# Design review: an antibody Fv against a BolA family regulator

The starting design is a 232-residue antibody Fv, modelled against a helix and its neighbouring loop on a BolA family transcriptional regulator from Alphaproteobacteria. Nothing here is measured; every structure and outcome is a computed prediction.

Target: MTEHKSHLSRAERIETQLRERFSPVHFVLTDQSASHAGHAGARAGGETHYHLAMQAAAFEGLSRVARQRLVYDTLREEFDTGLHALTLDLKPAAGV

Starting design: VH: QVQLQESGPGLVKPSETLSLTCTVSGFSVSSYDLSWIRQPPGKGLEWIGYIDIDGDTYFHSPLKSRVTISVDTSKNQFSLKLSSVTAADTAVYYCAKDLELKIIEGELLGSGLYWGQGTLVTVSS VL: DIQMTQSPSSLSASVGDRVTITCRASENIYDFLAWYQQKQGKAPKLLLYAADNLEDGVPSRFSGSGSGTDYTLTISSLQPEDFATYFCQHEYKTPLTFGQGTKLEIK

Modelled complex:
Amino acid sequence: MTEHKSHLSRAERIETQLRERFSPVHFVLTDQSASHAGHAGARAGGETHYHLAMQAAAFEGLSRVARQRLVYDTLREEFDTGLHALTLDLKPAAGV
Amino acid sequence: QVQLQESGPGLVKPSETLSLTCTVSGFSVSSYDLSWIRQPPGKGLEWIGYIDIDGDTYFHSPLKSRVTISVDTSKNQFSLKLSSVTAADTAVYYCAKDLELKIIEGELLGSGLYWGQGTLVTVSS
Amino acid sequence: DIQMTQSPSSLSASVGDRVTITCRASENIYDFLAWYQQKQGKAPKLLLYAADNLEDGVPSRFSGSGSGTDYTLTISSLQPEDFATYFCQHEYKTPLTFGQGTKLEIK
């Protein structure tokens, strides 16, 4: 049986994984691959460079380094398969 | 090359406000988390707090009601104010830059502090 | 708040000795631990970050290990210039507290 996820774009896989892990109250993922097309890390077909803005309760109390590590750990498979760069804007959820 | 330099009065009277400025070069204050740490003479390091790149501040709880950390991007400086000082606030004060953690090419960039030289502030009549 | 407890508070050792300093966190800090060396009258200097990553320019006789709540700094062959006070710090949750320090004296 073909895996349903095998037909998703990288952006769709990233969003699915992060929504499952963090249930964010704010999520914006921007594909920046076209602006990096000449770089050593660029690949044919793109899907290599992203910016993520996300707000989630799981970040409450965490240092910036800790928040970033949680996202990195969640997306390890994407980094193993061609995600080259991910810049992060990670905030705790607003209010309670 | 990255440099941080603390400046301000070396002597502050009890009940007054301790005010220090950290002038940085080699990086922008808007691009990193920026910390203040102090060390009473002959004693250990006490984290005072930091200001993150979004301008949110976080403080050691016992100091929270007396401490302000702020950034002046036009001067590439950040500052510490500690109100209502006593002799217990006598210490060497350090400013510090945190390393930005990025995920590039599957590698986790390091963390830790890069410190200024420190400045002694004495609280005495 | 996360409490960081260093052991020992002080120790004396001879040049060439293997030295270990431990740092225990009151809860899991997930390797968000840095080690600093402070020579008398100087600012602290970063030795290791993320528990076991050696900072550029730091001699390879320094190493870090551990996970969870228990972390260790090791100096494999003590040199005269290693006379200093050593601090751990966690960077997991605010406040980003330091251990109380370990003063290393050369016999």
């Amino acid at each position: 049986m073909t895996e349903h996820k095998s037909h998703l774009s990288r952006a769709e896989r990233i969003e699915t994984q992060l929504r499952e892990r963090f249930s964010p109250v704010h999520f914006v993922l921007t594909d920046q691959s076209a602006s990096h097309a000449g770089h050593a890390g660029a690949r044919a077909g793109g899907e290599t460079h992203y910016h993520l803005a996300m707000q989630a309760a799981a970040f409450e109390g965490l240092s910036r380094v800790a928040r970033q590590r949680l996202v990195y750990d969640t997306l390890r498979e994407e980094f193993d398969t061609g995600l080259h760069a991910l810049t992060l804007d990670l905030k705790p959820a607003a209010g309670v | 090359q990255v440099q941080l330099q603390e400046s301000g009065p070396g002597l502050v009277k009890p009940s007054e406000t301790l005010s220090l400025t950290c002038t940085v070069s080699g990086f922008s204050v808007s691009s990193y988390d920026l910390s203040w740490i102090r060390q009473p003479p002959g004693k250990g390091l006490e984290w005072i707090g930091y200001i993150d790149i979004d301008g949110d501040t976080y403080f050691h709880s016992p100091l929270k009601s007396r401490v302000t950390i702020s950034v002046d991007t036009s001067k590439n400086q950040f500052s510490l104010k500690l109100s209502s000082v006593t002799a217990a606030d006598t210490a060497v004060y350090y400013c510090a830059k945190d390393l930005e953690l990025k995920i590039i090419e599957g590698e986790l960039l390091g963390s830790g502090l890069y410190w200024g030289q420190g400045t002694l502030v004495t609280v005495s009549s | 708040d996360i409490q960081m407890t260093q052991s020992p508070s002080s120790l004396s050792a001879s040049v060439g000795d293997r030295v270990t300093i431990t740092c225990r966190a009151s809860e899991n800090i997930y390797d968000f631990l840095a080690w600093y060396q402070q020579k008398q009258g100087k600012a602290p200097k970063l030795l290791l970050y993320a528990a076991d990553n050696l900072e550029d320019g730091v001699p390879s006789r320094f190493s870090g290990s551990g996970s969870g709540t228990d972390y260790t700094l090791t100096i494999s062959s003590l040199q005269p210039e290693d006379f200093a006070t050593y601090f751990c710090q966690h960077e997991y949750k605010t406040p980003l507290t330091f251990g109380q320090g370990t003063k290393l004296e050369i016999k």

Binder residues carry H: or L: for the heavy or light chain, and target residues have no prefix. Numbering is sequential along each chain rather than following an antibody scheme.

CDR-L3 lies along the Gly61 to Ser63 loop, making backbone hydrogen bonds. CDR-L1 meets the helix at Val65, Ala66 and Arg69, while CDR-H3 rests against Val65, Gln68 and Tyr72. The other heavy-chain loops face a basic patch of Arg64, Arg67 and Lys91.

## 1. L:Thr94Ile

Against the target, the L:Thr94Ile variant is predicted to perform better than the starting design, and it becomes the parent for the next mutation. Both residues hydrogen-bond from the CDR-L3 backbone to the backbone of Gly61. Isoleucine keeps threonine's branching but is nonpolar, which may suit this spot, although the unchanged contacts do not explain the gain.

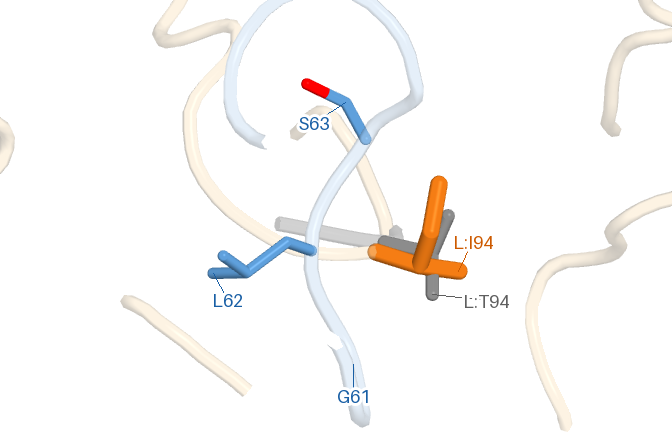
L:Thr94Ile beside Gly61, Leu62 and Ser63, with the old side chain gray, the new one orange and target residues blue. Only one of the repeated predictions is pictured each time, with dashes for its possible hydrogen bonds; the text follows the consensus of the predictions, so the two can differ.

## 2. L:Asp31Ser

The expectation is that L:Asp31Ser leaves binding about unchanged, so the parent stays. This CDR-L1 residue only grazes Arg69 in either form, suggesting that its negative charge contributes little in this parent.

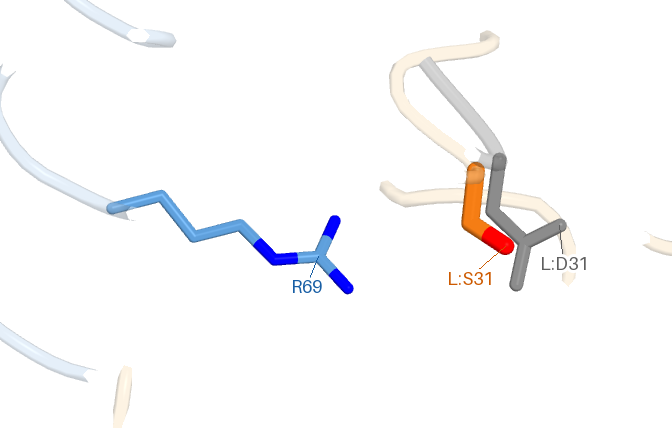
L:Asp31Ser beside the target's Arg69.

## 3. L:Phe32Leu

After L:Phe32Leu, the binder shows a predicted gain in affinity and becomes the new parent. Leucine covers the same helix residues as phenylalanine: Val65, Ala66 and Arg69. Next door, L:Asp31 gains a salt bridge with Arg69. The smaller side chain may let CDR-L1 settle more comfortably against the helix while preserving nonpolar contact.

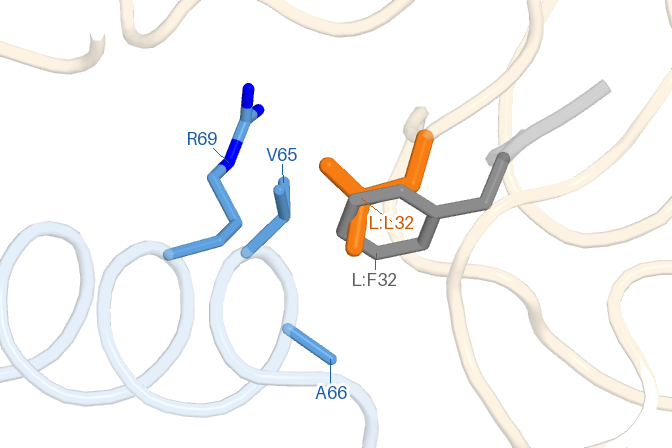
L:Phe32Leu with the target's Val65, Ala66 and Arg69.

## 4. H:Tyr50Ser

The H:Tyr50Ser variant is modelled to perform worse against the target than the parent and is dropped. The CDR-H2 tyrosine hydrogen-bonds to the backbone of Arg64, whereas serine makes no lasting contact. Serine also has a hydroxyl, but is probably too short to bridge the distance.

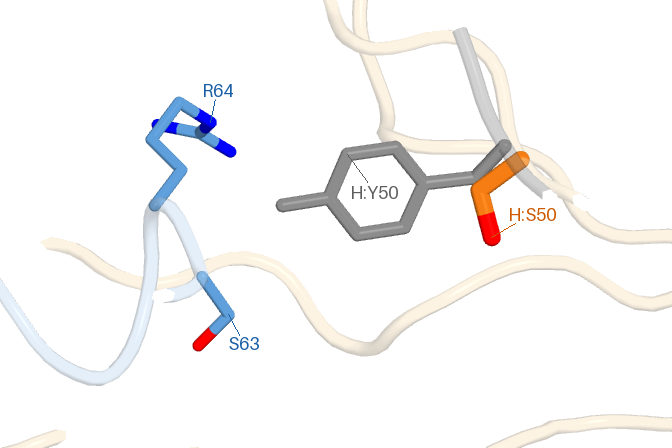
H:Tyr50Ser with the target's Ser63 and Arg64.

## 5. H:Ile103Phe

The prediction is that H:Ile103Phe makes little difference to binding, and isoleucine stays. Either side chain at this CDR-H3 position lies against Tyr72 and Phe79. This aromatic patch seems to accept both hydrophobic shapes, with no evident reward for a ring.

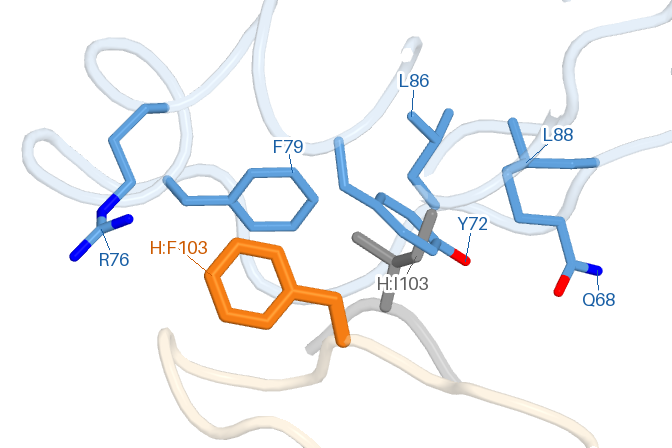
H:Ile103Phe with target residues including Tyr72, Arg76 and Phe79.

## 6. L:Ile94Arg

After L:Ile94Arg, the binder is expected to lose affinity relative to the parent, so isoleucine is retained. Arginine keeps the backbone bond to Gly61 and adds packing there, but brings a positive charge close to Arg67. Repulsion plausibly outweighs the extra contact.

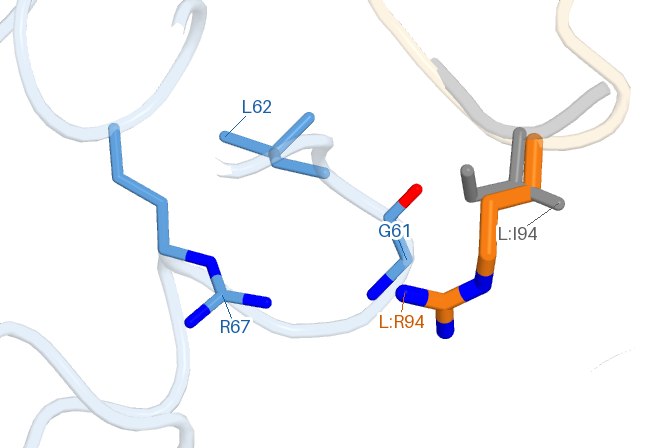
L:Ile94Arg with the target's Gly61, Leu62 and Arg67.

## 7. H:Glu107Thr

Against the target, the H:Glu107Thr variant is computed to perform on par with the parent and is not carried forward. Glutamate has no persistent partner on the target, while threonine hydrogen-bonds to Arg76. Elsewhere in CDR-H3, H:Leu108 gains contact with Gln68 and H:Ile103 loses Phe79. These changes may roughly cancel.

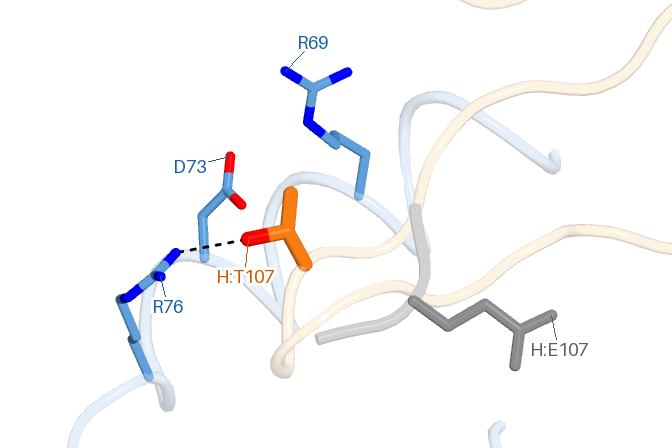
H:Glu107Thr near the target's Arg69, Asp73 and Arg76, with the old binder laid onto the new pose.

## 8. L:Tyr92Lys

L:Tyr92Lys is predicted to weaken binding greatly, and the parent stands. The CDR-L3 tyrosine sits against Leu62 and Ala66 while its backbone bonds to Ser63. The lysine variant cannot be placed reliably on the target, so its contacts are unknown. Losing the ring and adding positive charge near a basic surface could both contribute.

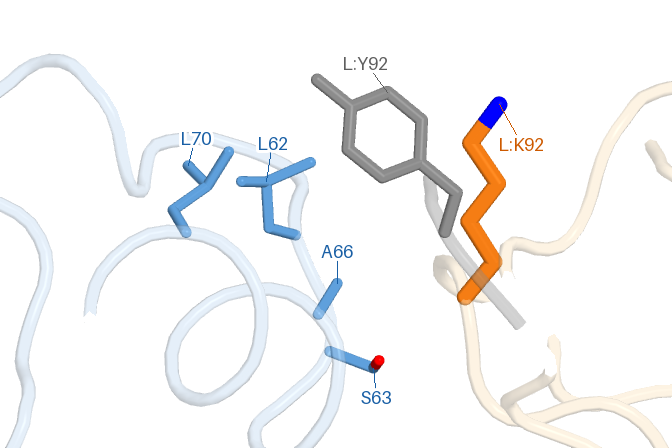
L:Tyr92Lys with the target's Leu62, Ser63, Ala66 and Leu70.

## 9. L:Leu96His

After L:Leu96His, the binder shows a large computed loss in affinity, and the mutation is discarded. Both CDR-L3 side chains merely brush Ser63. The variant even adds packing between H:Leu101 and Arg64, and a hydrogen bond from the H:Gly106 backbone to Tyr72, so the contacts do not explain the loss. This position usually lies near the junction of the two antibody domains, where a polar ring might disturb loop support.

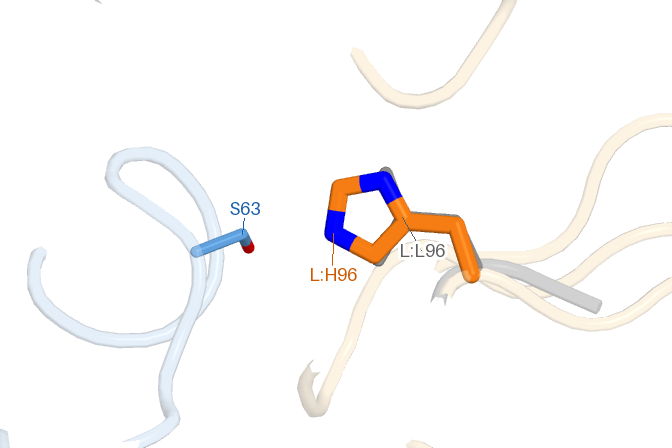
L:Leu96His beside the target's Ser63.

## 10. H:Ile104Ala, L:Leu32Tyr and L:Ile94Leu

The variant combining H:Ile104Ala, L:Leu32Tyr and L:Ile94Leu is predicted to perform far worse than the parent, and none is kept. H:Ala104 gives up faint contact with His84 and Ala85. L:Tyr32 still covers Val65, Ala66 and Arg69, but the L:Asp31 salt bridge disappears. L:Leu94 keeps its bond to Gly61 and adds contact with Ser63. An unfavorable ring at L:32 would agree with round 3, though the loss cannot be assigned to one mutation.

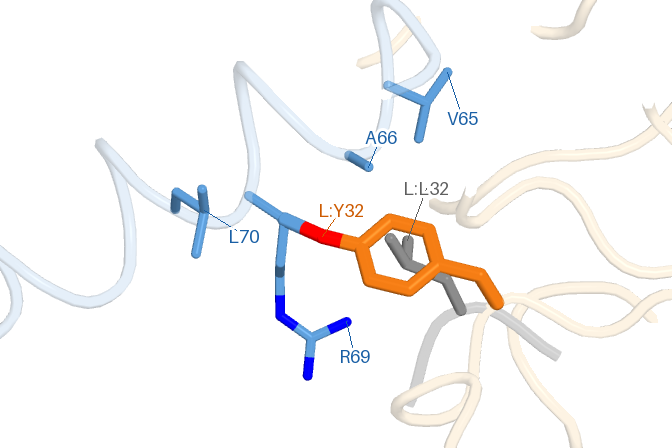
L:Leu32Tyr with the target's Val65, Ala66, Arg69 and Leu70.

## 11. H:Leu101Met

The expectation is that H:Leu101Met leaves binding much as it is, so leucine remains. Both CDR-H3 side chains touch Val65, and methionine exchanges Gln68 for Arg69. A flexible nonpolar residue of similar size appears to shift the packing without improving it.

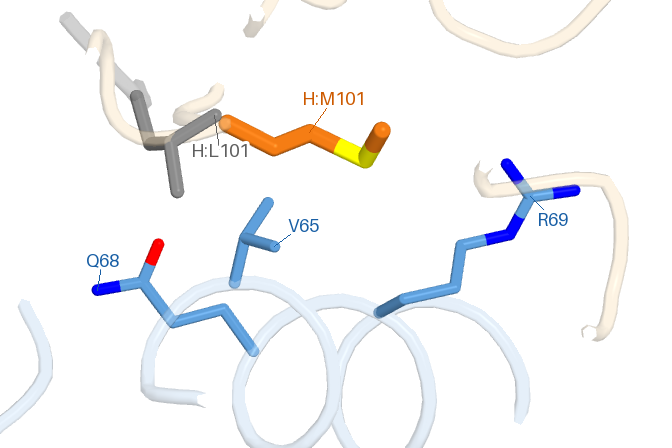
H:Leu101Met with the target's Val65, Gln68 and Arg69.

## 12. L:Leu32Asp

After L:Leu32Asp, modelled affinity falls far below that of the parent, which is retained. Aspartate keeps contact with Arg69 and forms a salt bridge to it, but loses Val65 and Ala66. Meanwhile, L:Asp31 loses its own bridge to Arg69. The likely problem is that nonpolar packing is sacrificed while the charge pairing merely moves to a neighbour.

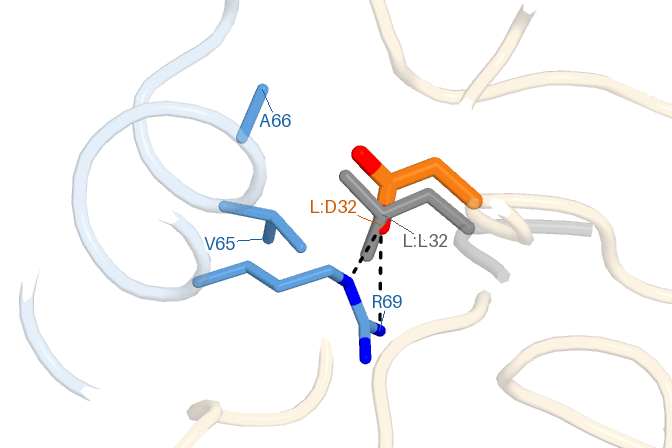
L:Leu32Asp with the target's Val65, Ala66 and Arg69.

## 13. L:Tyr92His

Against the target, the L:Tyr92His variant is expected to perform worse than the parent and is set aside. Histidine preserves the backbone bonds to Ser63 but no longer rests on Leu62 and Ala66, and L:Asp31 loses its pairing with Arg69. The smaller, more polar ring seems a poorer match for this nonpolar surface.

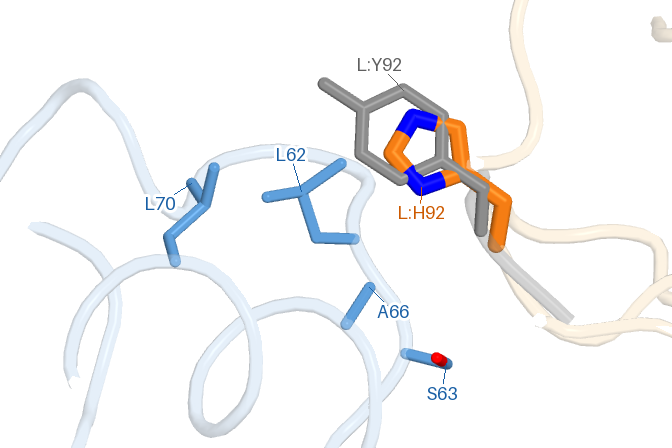
L:Tyr92His with the target's Leu62, Ser63, Ala66 and Leu70.

## 14. H:Asp33Tyr, H:Glu105Tyr and H:Leu109Trp

The prediction is that H:Asp33Tyr, H:Glu105Tyr and H:Leu109Trp together weaken binding sharply, so all are dropped. In CDR-H1, H:Tyr33 still touches Arg64 but cannot form aspartate's salt bridge. H:Tyr105 stays against His84 without the former backbone bond, and neither residue at H:109 engages the target consistently.

H:Asp98 picks up a salt bridge with Arg64, while H:Ile53 loses contact with that arginine and L:Asp31 loses its bridge to Arg69. Trading acids for bulky rings may suit this basic site poorly, but the individual effects cannot be separated.

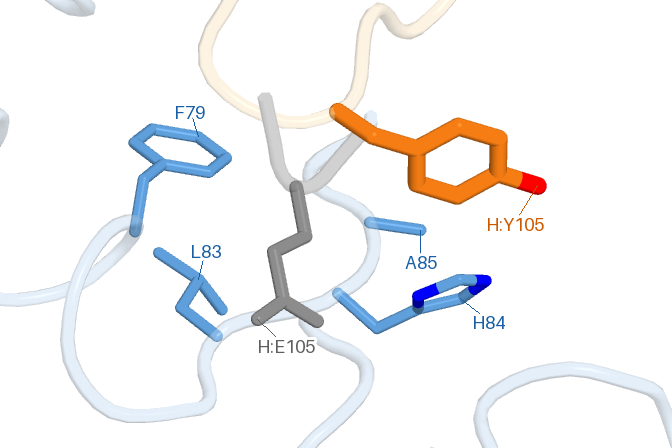
H:Glu105Tyr with the target's Phe79, Leu83, His84 and Ala85.

## 15. H:Asp52Glu, L:Tyr30Ile and L:Tyr92Phe

After H:Asp52Glu, L:Tyr30Ile and L:Tyr92Phe, the binder shows a predicted gain in affinity, and all three enter the parent. H:Asp52 has no stable target contact, whereas glutamate, one methylene longer, lies against Arg64 and forms salt bridges with Arg67 and Lys91. At L:30, packing against Leu70 gives way to a backbone hydrogen bond to Arg69. L:Phe92 preserves tyrosine's contacts, suggesting that the hydroxyl is dispensable.

The gain comes although H:Ile103 loses Phe79, L:Leu32 loses Arg69 and the L:Asp31 salt bridge breaks. Glutamate's reach is an attractive explanation, but no variant isolates it.

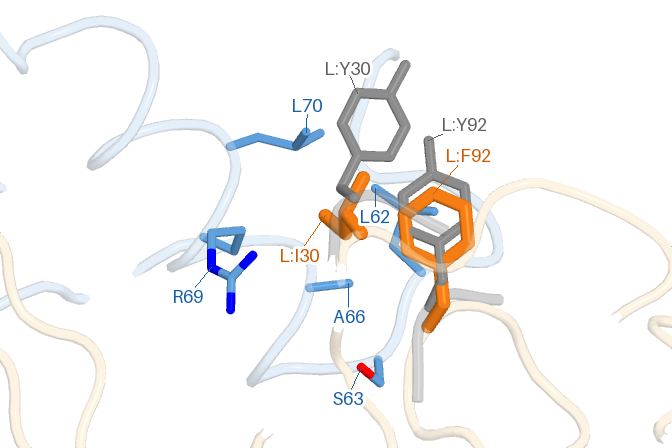
L:Tyr92Phe and L:Tyr30Ile with the target's Leu62, Ser63, Ala66, Arg69 and Leu70.

## 16. H:Leu101Thr, H:Leu108Gly and L:Phe92Leu

The variant with H:Leu101Thr, H:Leu108Gly and L:Phe92Leu is computed to perform on par with the parent, which stays. H:Thr101 only skims Arg64 and Gln68, where leucine sits against Val65 and Gln68. H:Gly108 loses contact with Arg69. L:Leu92 keeps Leu62 and the bond to the Ser63 backbone, but loses Ala66 and its other bond to Ser63. H:Leu109 now meets Arg69 and Tyr72, which may offset these losses.

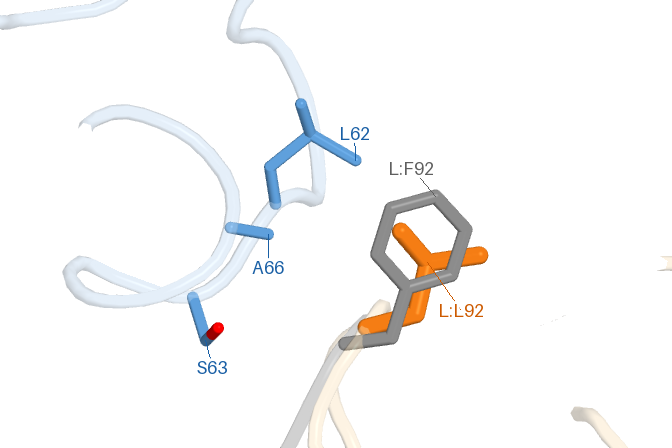
L:Phe92Leu with the target's Leu62, Ser63 and Ala66.

## The resulting design

The best design comes from round 15 and carries H:Asp52Glu, L:Tyr30Ile, L:Phe32Leu, L:Tyr92Phe and L:Thr94Ile. It is predicted to perform far better than the starting design, and its interface is modelled with confidence.

Final sequence: VH: QVQLQESGPGLVKPSETLSLTCTVSGFSVSSYDLSWIRQPPGKGLEWIGYIEIDGDTYFHSPLKSRVTISVDTSKNQFSLKLSSVTAADTAVYYCAKDLELKIIEGELLGSGLYWGQGTLVTVSS VL: DIQMTQSPSSLSASVGDRVTITCRASENIIDLLAWYQQKQGKAPKLLLYAADNLEDGVPSRFSGSGSGTDYTLTISSLQPEDFATYFCQHEFKIPLTFGQGTKLEIK

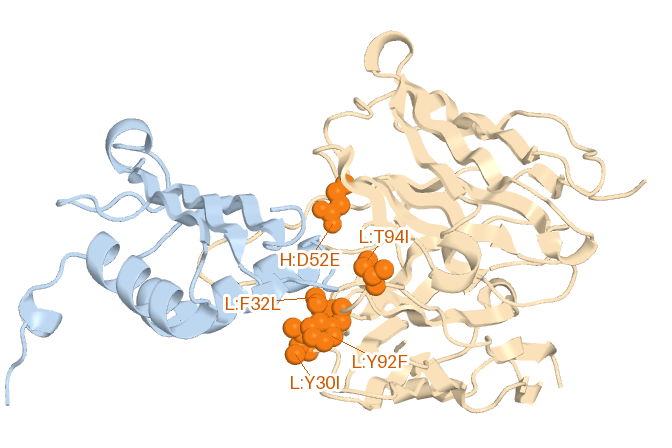
The final complex, with the target pale blue, the binder pale orange and side chains that differ from the start as orange spheres.

## What this target wants

The predictions favor acidic side chains that reach the basic patch. H:Asp33 pairs with Arg64, H:Glu52 with Arg67 and Lys91, and H:Asp54 and H:Asp56 with Lys91. Beside them, tyrosine is preferred to serine at H:50, probably because it reaches the Arg64 backbone.

On the light chain, they favor nonpolar side chains around the backbone bonds to Gly61 and Ser63. That means leucine at L:32 against Ala66, phenylalanine or tyrosine at L:92 over Leu62 and Ala66, and isoleucine at L:94. Leucine at L:92 is also tolerated in one combination. CDR-H3 packs along the helix through H:Leu101, H:Ile103 and H:Leu108, and accepts several substitutions without a predicted gain.

The changes to avoid are positive charge at L:92 or L:94, histidine at L:92 or L:96, and aspartate or, less certainly, an aromatic ring at L:32. An added salt bridge or hydrogen bond is no assurance of better predicted affinity, particularly when nonpolar packing is lost in exchange.